Q: What surface does the binder cover on this nicotinamidase from Alveolata?
The target sequence is: MVEKTALIIVDIQNDFCEGGSLAVPDSLKAIHQVNQIRQNNHFDIVVVTKDYHPANHISFAANHPGEKPFTNLILPNGKVQELWPHHCVQGTTGADLHKDLVTLPSDKIILKGQDANIDSYSGFGSEGENTGLLQYLKEQQVSTVYCAGLAYDFCVGSTAIDSAKNGFKTYIVEDGTGSISEETVKNMNKRFEEFGDKIVKINSDQI
The starting design, a 69-residue minibinder, is: QMTLAELAEEALRLLAEAEKSDDDDPDRAVVEVLYKMFRLTKDPAFRAEVQQRKRETFARIRAKQAARQ

A: It covers a target helix running through H32 to N40, the following loop around H42, and another loop from K99 to S106. The binder meets them mainly with its second and third helices. Every structure and binding outcome discussed here is computed, not measured.

Q: What happens with Y to D at position 35, F to L at position 38 and Q to M at position 65?

A: This design is predicted to improve binding and becomes the baseline. On helix 2, binder Y35 only grazes the target, whereas D35 hydrogen-bonds to target H42 and rests against it. Binder L38 touches that histidine as the phenylalanine does. On helix 3, M65 trades glutamine's hydrogen bonds to the backbone of target K99, D100 and L101 for packing against D100 and V102. The mutations arrive together, so none can take the credit.

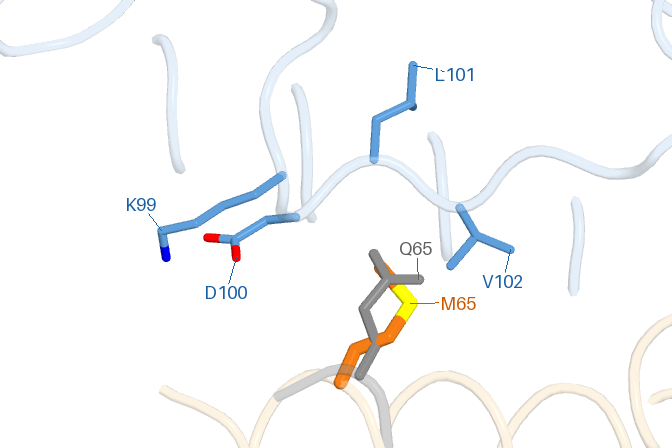
Q to M at position 65 beside target K99, D100, L101 and V102, with the old side chain gray, the new one orange and target residues blue. Only one of the repeated predictions is pictured each time, with dashes for its possible hydrogen bonds; some don't hold up in repeat predictions, and the text doesn't count them.

Q: And D to R at position 35?

A: It is a far poorer predicted binder, with no reliable placement on the target. Aspartate's hydrogen bond to target H42 is given up, and a long, positive side chain probably suits that spot badly.

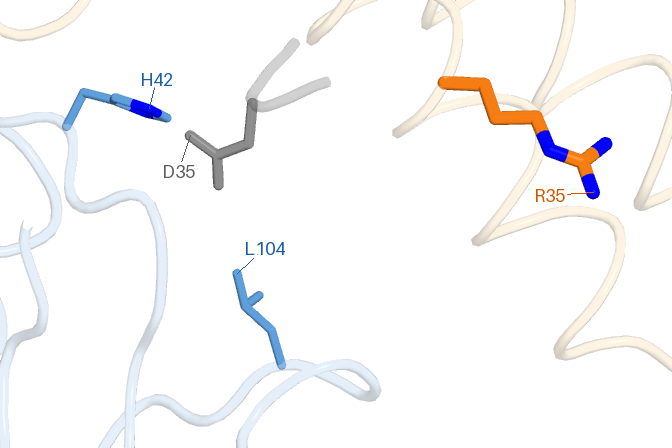
D to R at position 35, laid onto the baseline's pose, with target H42 and L104.

Q: What about F to T at position 58?

A: Predicted binding weakens sharply, and no convincing complex forms. On helix 3, binder F58 lies against target N35, R38, Q39 and V102, bridging the target's helix and a loop. Threonine is presumably too small to span them.

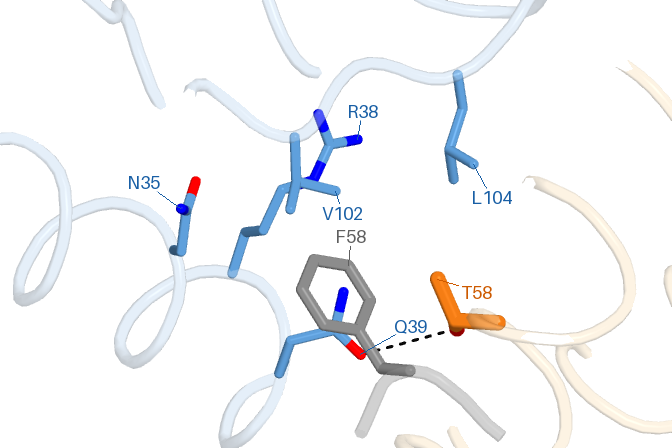
F to T at position 58, with target N35, R38, Q39, V102 and L104.

Q: Suppose we combine L to T at position 38, R to T at position 62 and M to H at position 65?

A: The combination is predicted to impair binding. Binder T38 still touches target H42. Binder R62, on helix 3, hydrogen-bonds to target H32 and Q39 and lies along N35 and Q36, but T62 makes no lasting contact. H65 exchanges methionine's packing for a hydrogen bond to the target K99 backbone. Losing arginine's reach is a plausible cause, though it is not tested alone.

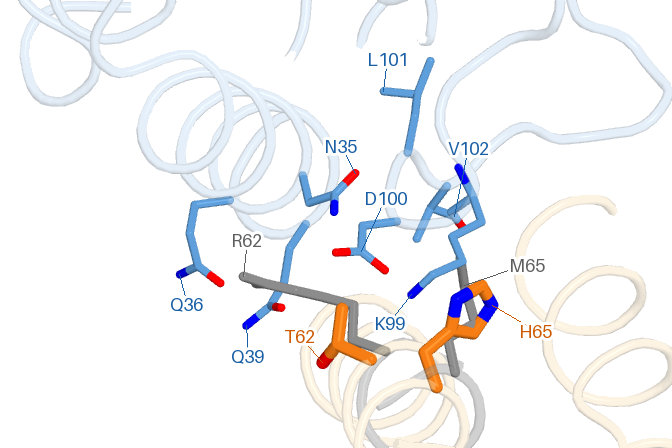
M to H at position 65 and R to T at position 62, with target N35, Q36, Q39 and K99 to V102.

Q: How about R to K at position 28, F to Y at position 58 and A to K at position 59?

A: The result is a poorer predicted binder. Binder K28, on helix 2, keeps arginine's hydrogen bond to the target T103 backbone and extends its packing from L104 to T103 and P105. Binder K59 reaches target Q39, which alanine only brushes, while Y58 loses contact with target N35. The contacts do not settle which mutation is responsible.

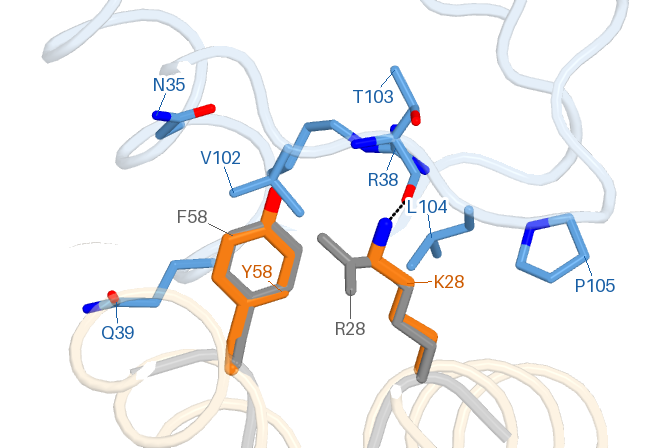
F to Y at position 58 and R to K at position 28, with target N35, R38, Q39 and V102 to P105.

Q: What follows from A to V at position 11, D to R at position 35 and R to K at position 53?

A: These are predicted to weaken binding greatly, leaving the binder without a dependable pose. Binder A11 and R53 have no stable target contacts in the baseline. Arginine at 35 has a similar effect alone, so it could account for the whole loss.

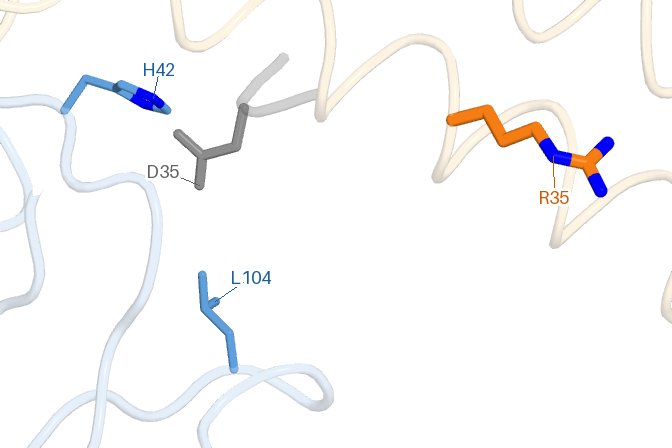
D to R at position 35, overlaid on the baseline's pose, with target H42 and L104.

Q: And L to F at position 38?

A: This is a better predicted binder, and it becomes the baseline, retaining D35 and M65. Both side chains pack against target H42, but a flat aromatic ring probably offers the histidine a better surface. Since this restores the starting residue, the earlier gain likely comes from D35, M65 or both.

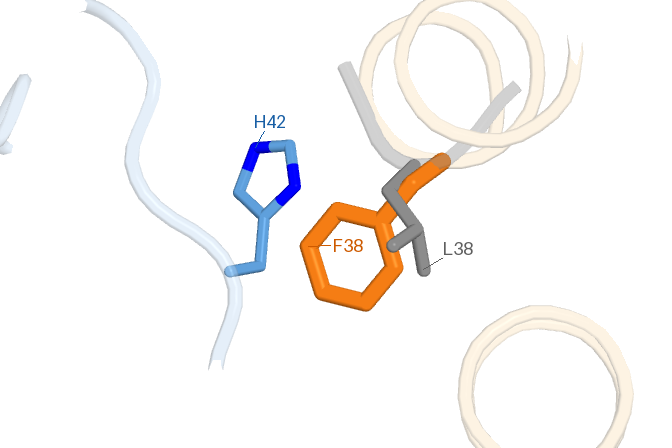
L to F at position 38, with target H42.

Q: What about F to I at position 38, F to M at position 58 and Q to M at position 69?

A: Together they are predicted to impair binding severely. Binder I38 still meets target H42, but M58 loses target N35. At the binder's tail, Q69 hydrogen-bonds to target K99 and D100, while M69 merely skims K99. A new hydrogen bond from binder R39 to the target D44 backbone does not compensate. Losing the aromatic rings and the polar tail may each contribute.

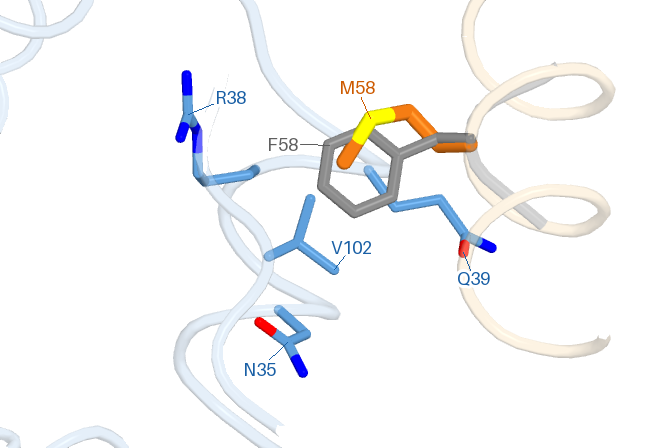
F to M at position 58, with target N35, R38, Q39 and V102.

Q: How does R to H at position 28 fare?

A: It makes a much poorer predicted binder. Binder H28 sits against target L104 and P105 but lacks arginine's hydrogen bond to the T103 backbone. Arginine and lysine both make that bond, which suggests that it takes a long, flexible donor.

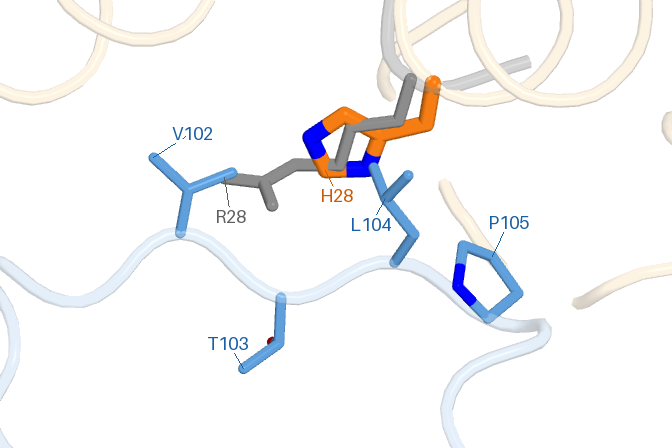
R to H at position 28, with target V102, T103, L104 and P105.

Q: And T to S at position 3, Q to K at position 51 and F to W at position 58?

A: Predicted binding is greatly weakened. Binder position 3 has no regular target contact either way, and K51 loses glutamine's faint touch on target N40 to H42. Binder W58 swaps packing on target N35 for a hydrogen bond to its backbone and also reaches L104, while binder R55 loses target N40. The larger ring may shift the helix, although its effect is not isolated.

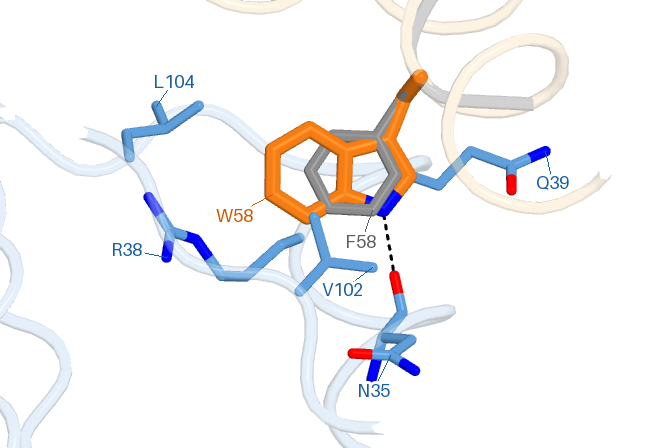
F to W at position 58, with target N35, R38, Q39, V102 and L104.

Q: What does A to Q at position 59 do?

A: It is predicted to weaken binding. Binder Q59 packs against target Q39, which alanine hardly reaches, and binder K54 gains a hydrogen bond to the target R38 backbone. These added contacts do not explain the decline.

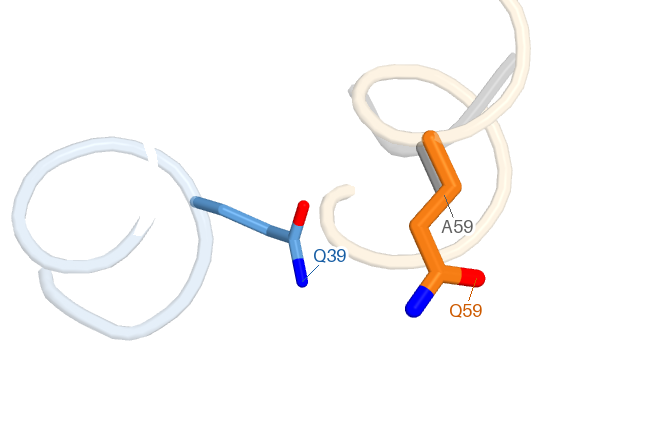
A to Q at position 59, with target Q39.

Q: What about D to K at position 35?

A: Lysine is predicted to impair binding. It loses the hydrogen bond to target H42 and puts a positive charge near target R38. That probably outweighs gains elsewhere, including a salt bridge between binder R39 and target D44. Similar repulsion may explain the result with arginine.

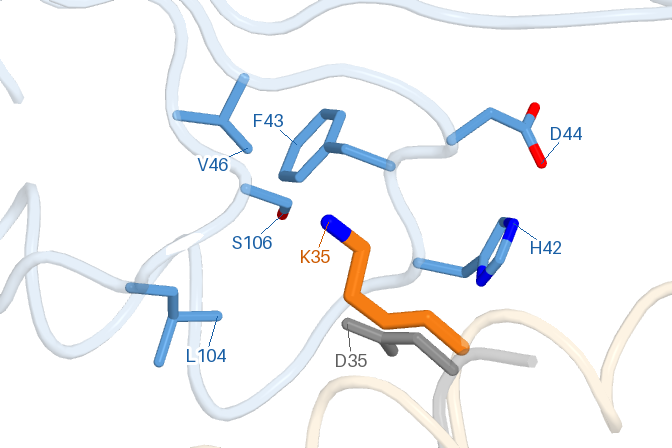
D to K at position 35, with target H42, F43, D44, V46, L104 and S106.

Q: Suppose we take D to E at position 35, A to E at position 59 and Q to M at position 69?

A: That gives a poorer predicted binder. Binder E35 keeps the hydrogen bond to target H42 but no longer packs against it. E59 hydrogen-bonds to target Q39, and M69 replaces hydrogen bonds to target K99 and D100 with packing on K99. Aspartate's shorter length may fit better, but the other mutations could also be responsible.

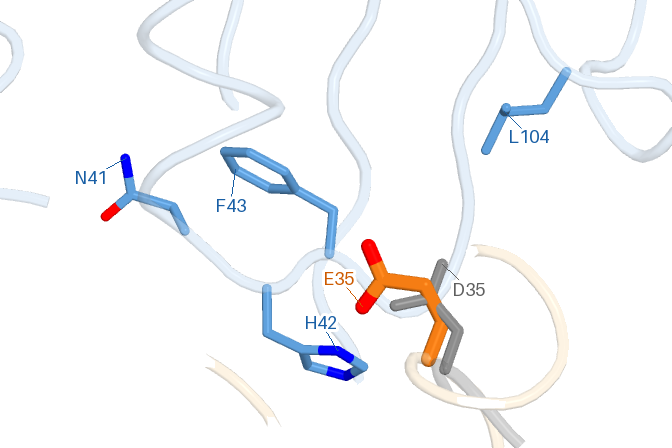
D to E at position 35, with target N41, H42, F43 and L104.

Q: How about R to E at position 55, A to G at position 59 and R to K at position 62?

A: This set is predicted to weaken binding. Binder E55 keeps target Q39 but loses N40, and G59 has no consistent contact. Binder R62 hydrogen-bonds to target H32, Q36 and Q39, whereas K62 retains only Q36. Binder R39 and Q51 gain hydrogen bonds, while D35 stops packing on target H42. Lysine probably cannot replace arginine's broad donor group, and glycine may also loosen the helix.

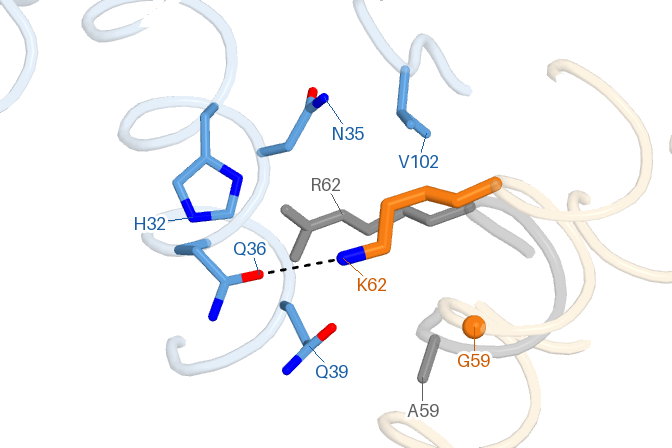
R to K at position 62 and A to G at position 59, with target H32, N35, Q36, Q39 and V102.

Q: And E to A at position 32, D to R at position 35 and R to K at position 62?

A: The design is a far poorer predicted binder, with no trustworthy pose. In the baseline, binder E32 on helix 2 packs against target P105 and S106 and hydrogen-bonds to the serine's side chain and backbone. Alanine has no side-chain group for such bonds. Arginine at 35 is enough to unsettle the pose alone, however, so the other mutations cannot be judged.

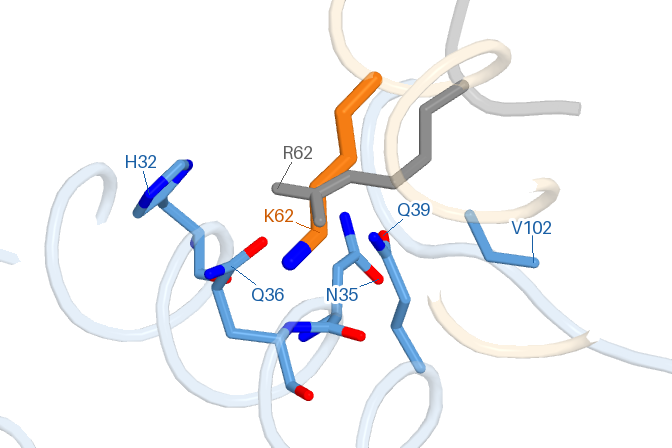
R to K at position 62, laid onto the baseline's pose, with target H32, N35, Q36, Q39 and V102.

Q: Which design is best overall?

A: The current baseline, which differs from the start by Y to D at position 35 and Q to M at position 65. It is a far better predicted binder than the start, with a confidently modelled interface.
Its sequence is: QMTLAELAEEALRLLAEAEKSDDDDPDRAVVEVLDKMFRLTKDPAFRAEVQQRKRETFARIRAKMAARQ

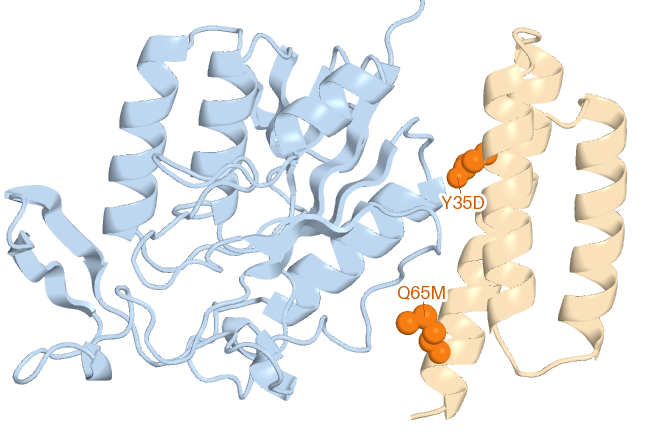
The whole final complex, with the target pale blue, the binder pale orange and side chains that differ from the start as orange spheres.

Q: What does this target want from a binder?

A: On binder helix 2, the predictions favor a long hydrogen-bond donor, R28, for the target T103 backbone, and a short acid, D35, with an aromatic F38 at target H42. Binder V31 and E32 cover target L104 to S106, though neither is varied alone.

On helix 3, they favor phenylalanine at 58, bridging the target helix and V102, and alanine at 59. With less certainty, they favor arginines at 55 and 62 along the target's polar helix, methionine at 65 against target D100 and V102, and a hydrogen-bonding glutamine at the tail.

They disfavor positive charge at binder position 35, histidine at 28, a small side chain at 58 and added bulk at 59. Extra contacts alone do not make a better predicted binder.